# A nanobody against a DUF6594 domain-containing protein from Hypocreales

The starting design is this nanobody (VHH): QVQLQESGGGLVQAGGSLRLSCAASGSYDGESPLTWYRQAPGKQREWVATMFDNGLLSYASSVEGRFTLSRDNAKNTVYLQMNSLKPEDTAVYYCNLSTRRTDYWGQGTQVTVSS

It sits against helices and adjoining loops of its target, a DUF6594 domain-containing protein from Hypocreales: MDVENGTGREGFPRLARRMAETPDYETFVFRKFDRLSARNLLHLESKLAYLEWQLDKADEQAAASPDNETLRSLRVWEAFEENSKHAGRLEQTRMKIAEDIRETLKEYRKICCIVS

Structure prediction before any mutation:
């Protein structure tokens, strides 16, 4: 037999405790946006796959280049960074793609941290 | 399907100019990178220049400043303007359109630079 009911003085303190321990509107709001978060993750994964393909193609071009600095930029960061500062060099395009990848990964990790 | 047709090659004296064309037809989306390669007899194919789908243009250092890429969107044609040509520019020039599914290649156009 249940000893206590929800009325009187024991009722309100117990009810207030249950309300404080119940999933609040913030948890409900997180569930409300779960579909948007999943969609954003899928879009970001698709963008990353495309950027990866683009970088792979630029790397193939670099590997077929007759230019020693372009070949060195495939192996040495300092060469890659310095050469990327010059318009018309393949390293500039490769660096911009790499920067787009980094920015896209930042957005991706933000969503993963929220969901986890 | 995409088909690429190259034109504009020929014989020119050193210091002269040629303009190569790569016309794309078929299901071309206009957003895939278009690349020029060249291959001289007995040598490996080498990269020359690329027009990326984000609008960036890249050139091998041996041609930078002498070669210029441009596009006519109405004709789905990419041009390679080659100025100050040197005998070492002599090669068959190929255009390549790379997609995520497959690569398309033109037939090649011969460029010969005499001294």
């Amino acid at each position: 037999m249940d000893v206590e009911n929800g009325t009187g003085r024991e009722g309100f303190p117990r009810l207030a405790r249950r309300m404080a321990e119940t999933p609040d509107y913030e948890t409900f709001v997180f569930r409300k946006f779960d579909r948007l978060s999943a969609r954003n993750l899928l879009h970001l994964e698709s963008k990353l796959a495309y950027l990866e393909w683009q970088l792979d193609k630029a790397d193939e071009q670099a590997a077929a280049s007759p230019d020693n600095e372009t070949l060195r930029s495939l192996r040495v960061w300092e060469a890659f960074e310095e050469n990327s500062k010059h318009a018309g060099r393949l390293e500039q395009t490769r660096m911009k793609i790499a920067e787009d990848i980094r920015e896209t990964l930042k957005e991706y990790r933000k969503i993963c941290c929220i969901v986890s | 399907q995409v088909q690429l047709q190259e034109s504009g090659g020929g014989l020119v004296q050193a210091g002269g100019s040629l303009r190569l064309s790569c016309a794309a037809s078929g299901s071309y989306d206009g957003e895939s990178p278009l690349t020029w390669y060249r291959q001289a007899p007995g040598k490996q194919r080498e990269w020359v220049a690329t027009m990326f789908d984000n609008g960036l243009l890249s050139y091998a250092s041996s041609v930078e400043g002498r070669f210029t890429l441009s596009r006519d969107n109405a004709k789905n044609t990419v041009y390679l303007q080659m100025n100050s040509l040197k005998p070492e520019d002599t090669a068959v020039y190929y255009c390549n359109l790379s997609t995520r599914r497959t690569d398309y290649w033109g037939q090649g156009t011969q460029v010969t630079v005499s001294s």

All structures and binding outcomes here are computed predictions, and none comes from an experiment. Residues are numbered sequentially along each chain, not by an antibody scheme.

The binder's CDR1 and CDR3 loops face a helix carrying the target's Tyr50, Trp53, Lys57 and Gln61. CDR2 reaches from that helix to the target's Leu90 and Thr93, while framework residues, notably Trp47, meet the target from Ala64 to Asp67. Each round makes one replacement in the template, the best binder so far, beginning with this design.

1. What happens with serine in place of Asp53, a CDR2 residue that hydrogen bonds to the target's Tyr50 and Gln54? The replacement is predicted to be damaging, so aspartate stays. Serine makes both hydrogen bonds too, and the contacts leave the decline unexplained.

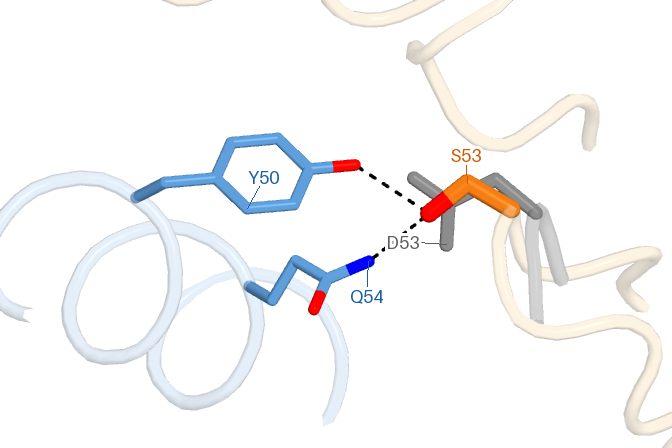
Serine (orange) in place of Asp53 (gray), with the target's Tyr50 and Gln54 (blue). Dashes in these pictures mark polar contacts in a single prediction; the text follows the consensus of the predictions, so the two can differ.

2. How does phenylalanine fare in place of Ser58, which in CDR2 touches the target's Leu90 and hydrogen bonds to its Thr93? It is predicted to be severely damaging and is dropped. The binder can no longer be placed reliably on the target, perhaps because the ring needs more room than this site offers.

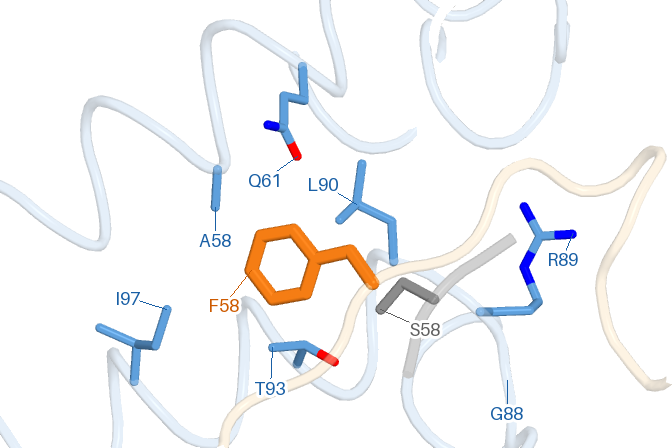
Phenylalanine in place of Ser58, near the target's Gly88, Arg89, Leu90 and Thr93.

3. What about tryptophan in place of Thr35, a CDR1 residue that touches and hydrogen bonds to the target's Gln61? This is predicted to be tolerated, without gain, so threonine remains. Tryptophan lies against the target's Lys57 and Gln61 but lacks the hydrogen bond, and the framework loses contacts with the target's Ala64 and Pro66. New packing may roughly offset those losses.

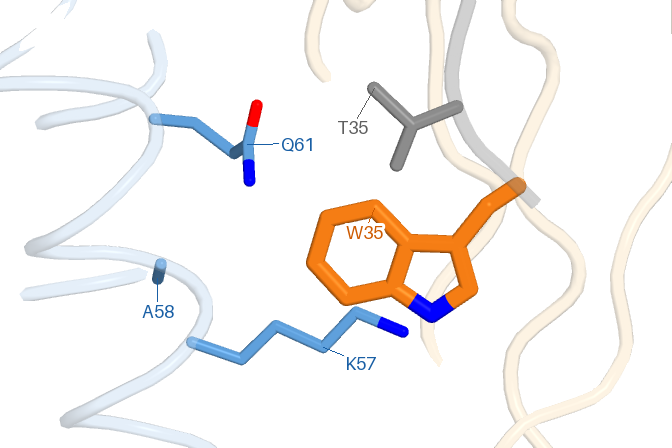
Tryptophan in place of Thr35, with the target's Lys57, Ala58 and Gln61.

4. What follows from glutamine in place of Pro33, which in CDR1 rests on the target's Trp53? The change is predicted to be advantageous and enters the template. Glutamine lies against the target's Lys57, binder Glu31 reaches the target's Tyr50 and Trp53, and the backbone of binder Thr99 hydrogen bonds to that tryptophan. CDR2 gives up some contact, but removing the rigid proline may let CDR1 settle better along the helix.

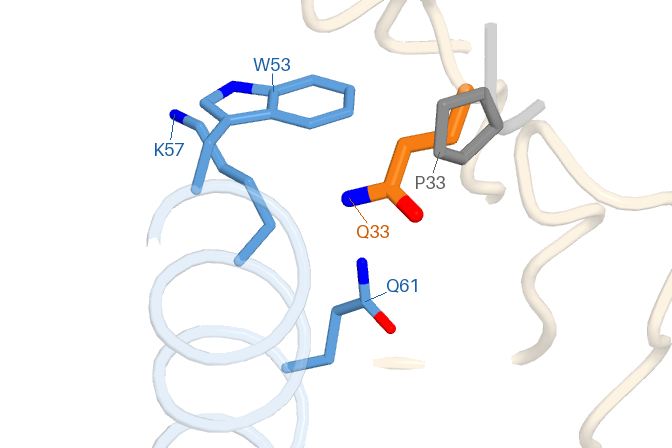
Glutamine in place of Pro33, with the target's Trp53, Lys57 and Gln61.

5. What does alanine do in place of Ser98, a CDR3 residue lying against the target's Lys57? It is predicted to be advantageous, and it is carried forward. Alanine keeps that contact, while binder Gln33 gains hydrogen bonds to the target's Gln61 and Gln54 backbone, and binder Asp53 loses its bond to target Tyr50. A methyl group may suit lysine's hydrocarbon stem better than a hydroxyl does.

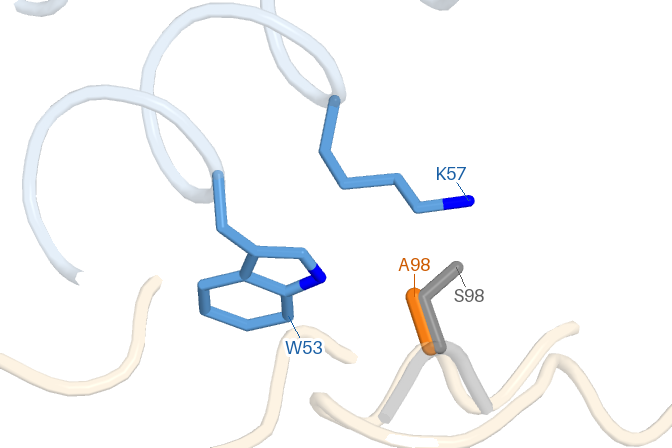
Alanine in place of Ser98, with the target's Trp53 and Lys57.

6. What comes of proline in place of Gln33, which now hydrogen bonds to the target's Gln61 and Gln54 backbone? The reversal is predicted to be damaging, and glutamine is kept. Proline returns to the target's Trp53 but cannot make either bond, and the binder's Thr99 loses its backbone bond as well. The polar network around glutamine seems worth more than proline's packing.

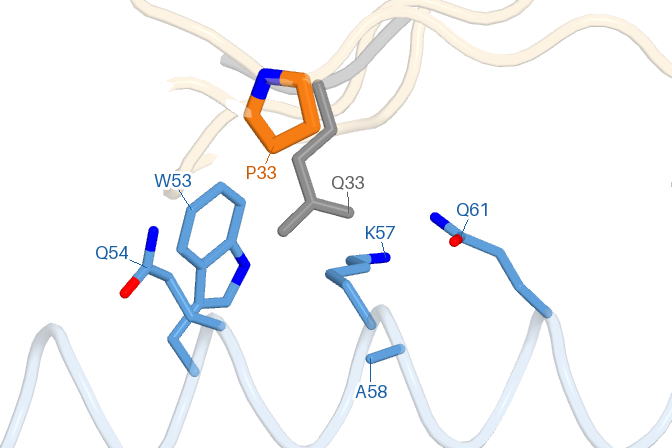
Proline in place of Gln33, with the target's Trp53, Gln54, Lys57 and Gln61.

7. How does the design respond to tyrosine in place of Arg100, which in CDR3 lies on the target's Tyr50 and Trp53? Tyrosine is predicted to be tolerated, leaving the template unchanged. It covers the same two rings while contacts elsewhere come and go, suggesting that packing matters more here than positive charge.

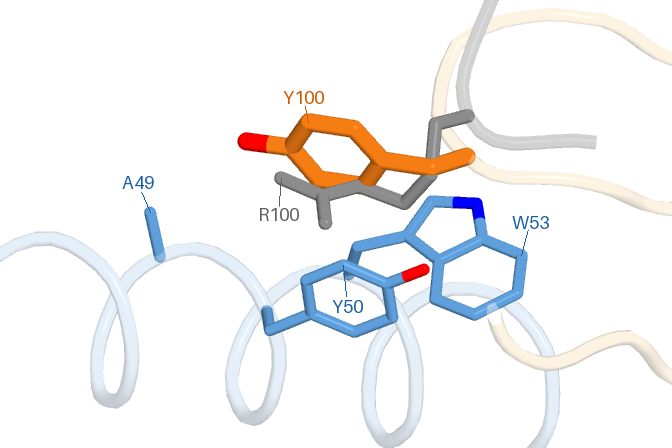
Tyrosine in place of Arg100, with the target's Ala49, Tyr50 and Trp53.

8. And tyrosine in place of Ala98, the CDR3 residue touching the target's Lys57? This replacement is predicted to be very damaging, so alanine stays. Tyrosine keeps the lysine contact and both touches and hydrogen bonds to the target's Trp53, yet binder Gln33 loses its bond to the target's Gln54 backbone. The bulky ring probably disturbs the close fit of the neighboring loop.

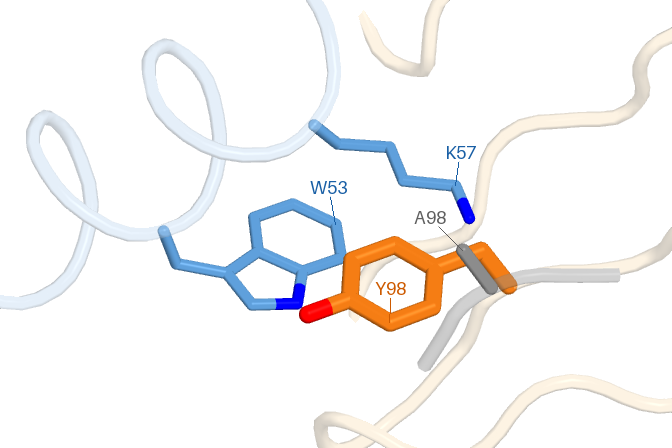
Tyrosine in place of Ala98, with the target's Trp53 and Lys57.

9. What is the effect of lysine in place of Gln33, CDR1's hydrogen-bonding partner for the target's Gln54 backbone and Gln61? Lysine is predicted to be highly damaging and is discarded. No dependable arrangement of the complex emerges. A longer, positive side chain may be repelled by the target's Lys57, and unlike an amide it cannot accept a hydrogen bond.

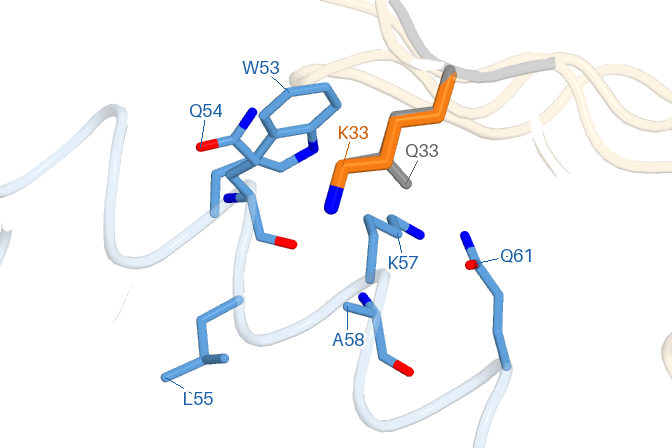
Lysine in place of Gln33, overlaid on the template's pose, with the target's Trp53, Gln54, Lys57 and Gln61.

10. What about leucine in place of Ser32, a CDR1 residue that only grazes the target's Trp53? The predicted effect is neutral, and the template keeps serine. Binder Asp53 regains its hydrogen bond to target Tyr50, but leucine itself hardly reaches the tryptophan, so its nonpolar surface probably goes unused.

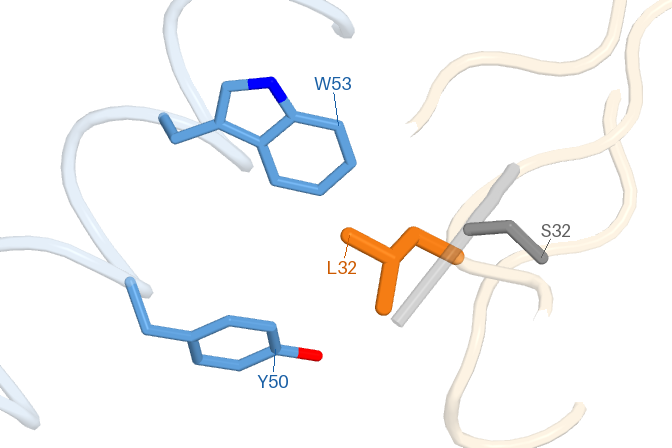
Leucine in place of Ser32, with the target's Tyr50 and Trp53.

11. What happens with tyrosine in place of Ser58, CDR2's contact with the target's Leu90 and Thr93? It is predicted to be severely damaging, and serine remains. Tyrosine keeps the hydrogen bond to target Thr93 and spreads over the target's Gly88 to Leu90, but the backbone bond between binder Tyr59 and target Gly88 disappears, as does binder Phe52's contact with target Ala58. Together with round 2, this suggests that a ring here crowds the interface.

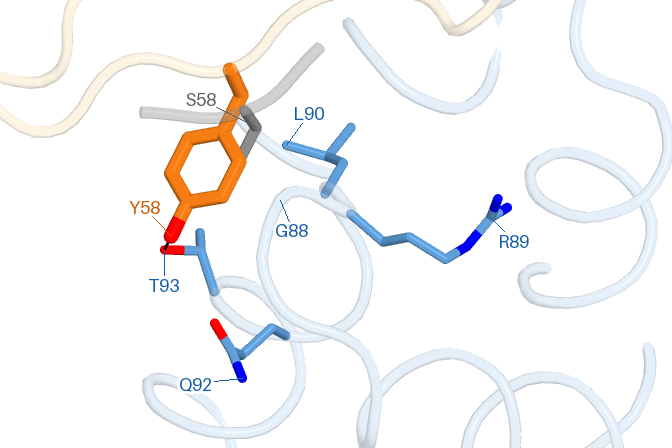
Tyrosine in place of Ser58, with the target's Gly88, Arg89, Leu90 and Thr93.

12. How does aspartate fare in place of Thr99, whose backbone in CDR3 hydrogen bonds to the target's Trp53? The change is predicted to be tolerated but no better, and it is not adopted. The bond persists, which makes sense for an interaction that uses the main chain and so probably depends little on the side chain.

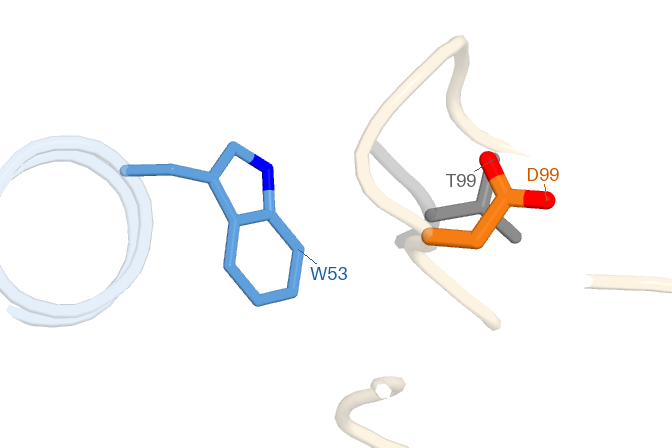
Aspartate in place of Thr99, with the target's Trp53.

13. What does isoleucine do in place of Arg100, the CDR3 residue covering the target's Tyr50 and Trp53? It too is predicted to be tolerated, and arginine stays. Isoleucine touches both rings, as tyrosine does, so hydrocarbon surface of several shapes appears to serve.

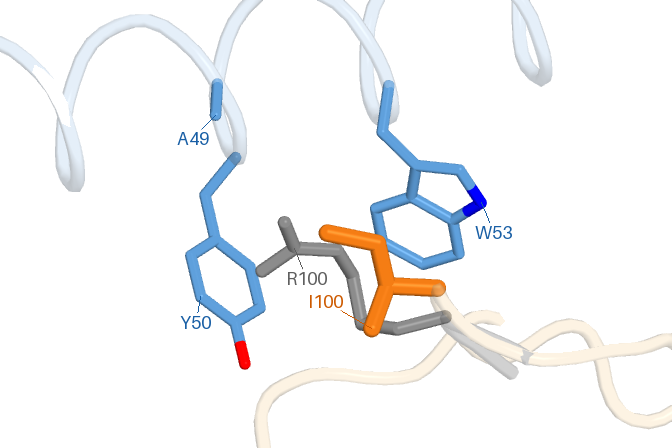
Isoleucine in place of Arg100, with the target's Ala49, Tyr50 and Trp53.

14. What comes of serine in place of Gly30, a CDR1 residue with no consistent target contact? Serine is predicted to be advantageous and joins the template. It makes no lasting contact either, but binder Asp53 now leans on the target's Tyr50 and hydrogen bonds to both that residue and target Gln54. Replacing a flexible glycine may steady the loops, though the contacts give no direct explanation.

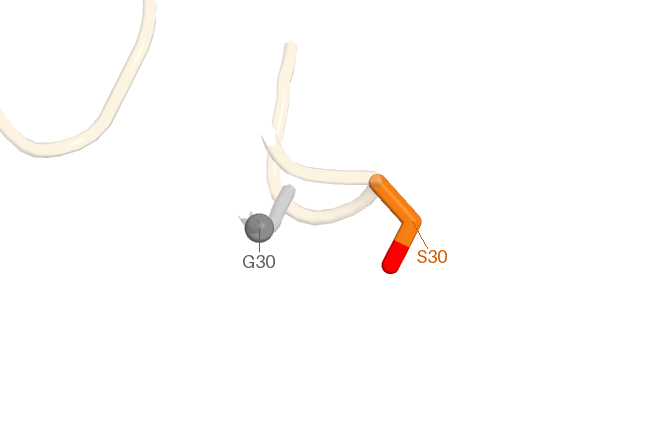
Serine in place of Gly30, with no target residue near enough to draw.

15. And asparagine in place of Ser32, which in CDR1 just brushes the target's Trp53? The prediction is essentially unchanged, so the template stands. Asparagine's contact is equally faint. With leucine also tolerated, this position seems to lie at the margin of the interface.

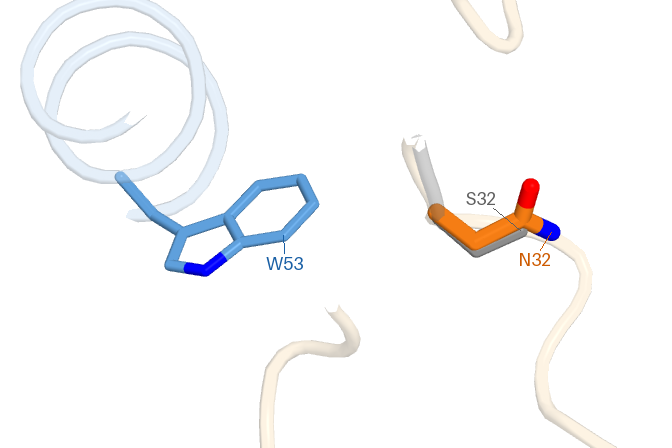
Asparagine in place of Ser32, with the target's Trp53.

16. What follows from tyrosine in place of Phe52, whose ring in CDR2 nestles against the target's Ala58, Leu90 and Thr93? The added hydroxyl is predicted to be damaging, and phenylalanine is retained. Tyrosine leaves the target's Ala58 and Leu90 and hydrogen bonds to its Gln61, while binder Thr35 and Gln33 each lose a hydrogen bond. The hydroxyl may draw the ring off a nonpolar patch and compete for that target glutamine.

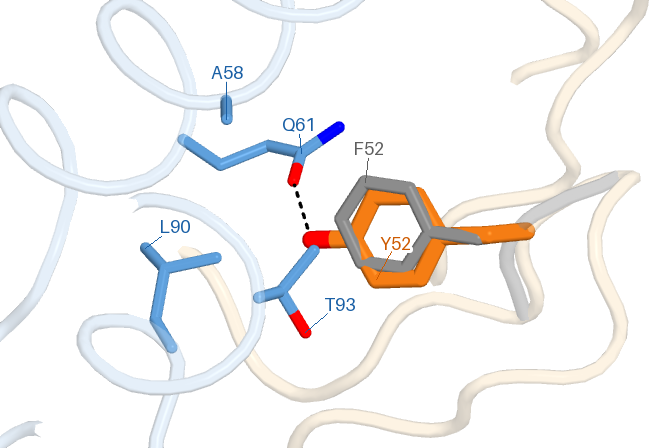
Tyrosine in place of Phe52, with the target's Ala58, Gln61, Leu90 and Thr93.

The best design overall is the template from round 14, with serine in place of Gly30, glutamine in place of Pro33 and alanine in place of Ser98. It is predicted to bind far better than the start, and its interface is modelled with confidence.

Its sequence is: QVQLQESGGGLVQAGGSLRLSCAASGSYDSESQLTWYRQAPGKQREWVATMFDNGLLSYASSVEGRFTLSRDNAKNTVYLQMNSLKPEDTAVYYCNLATRRTDYWGQGTQVTVSS

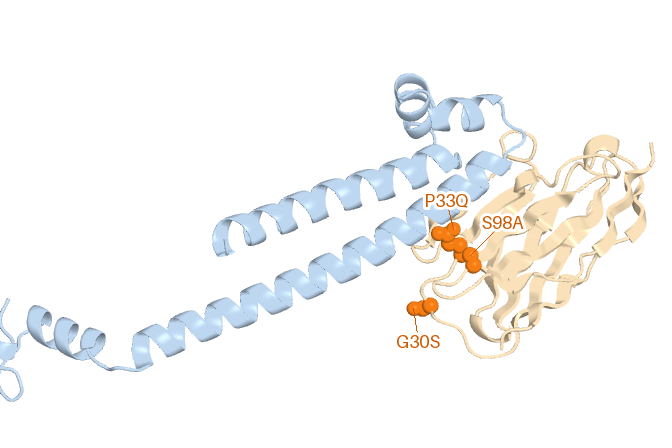
The final complex, with the target pale blue, the binder pale orange and the changed side chains as orange spheres.

What does this target want from a binder? Along the target helix from Tyr50 to Gln61, the predictions favor a close fit with uncharged hydrogen-bonding partners: the binder's Gln33, Thr35 and Thr50 all engage target Gln61, while its small Ala98 lies against target Lys57. On the target's Ala58, Leu90 and Thr93, they favor the binder's nonpolar Phe52 with compact Ser58 nearby. They also prefer aspartate to serine at binder position 53, and serine to glycine at 30. The binder's Trp47 packing, Tyr59 backbone bond and Asp103 salt bridge to target Lys57 appear in both the starting and final designs, though no replacement tests them.

Binder positions 32, 99 and 100 accept the alternatives tried, and 35 accepts tryptophan without benefit. The predictions argue against aromatic bulk at 58 or 98, lysine or proline at 33, and a ring hydroxyl at 52. A larger side chain can touch more of this target and still fare much worse in prediction, so each replacement is best judged together with what its neighbors gain and lose.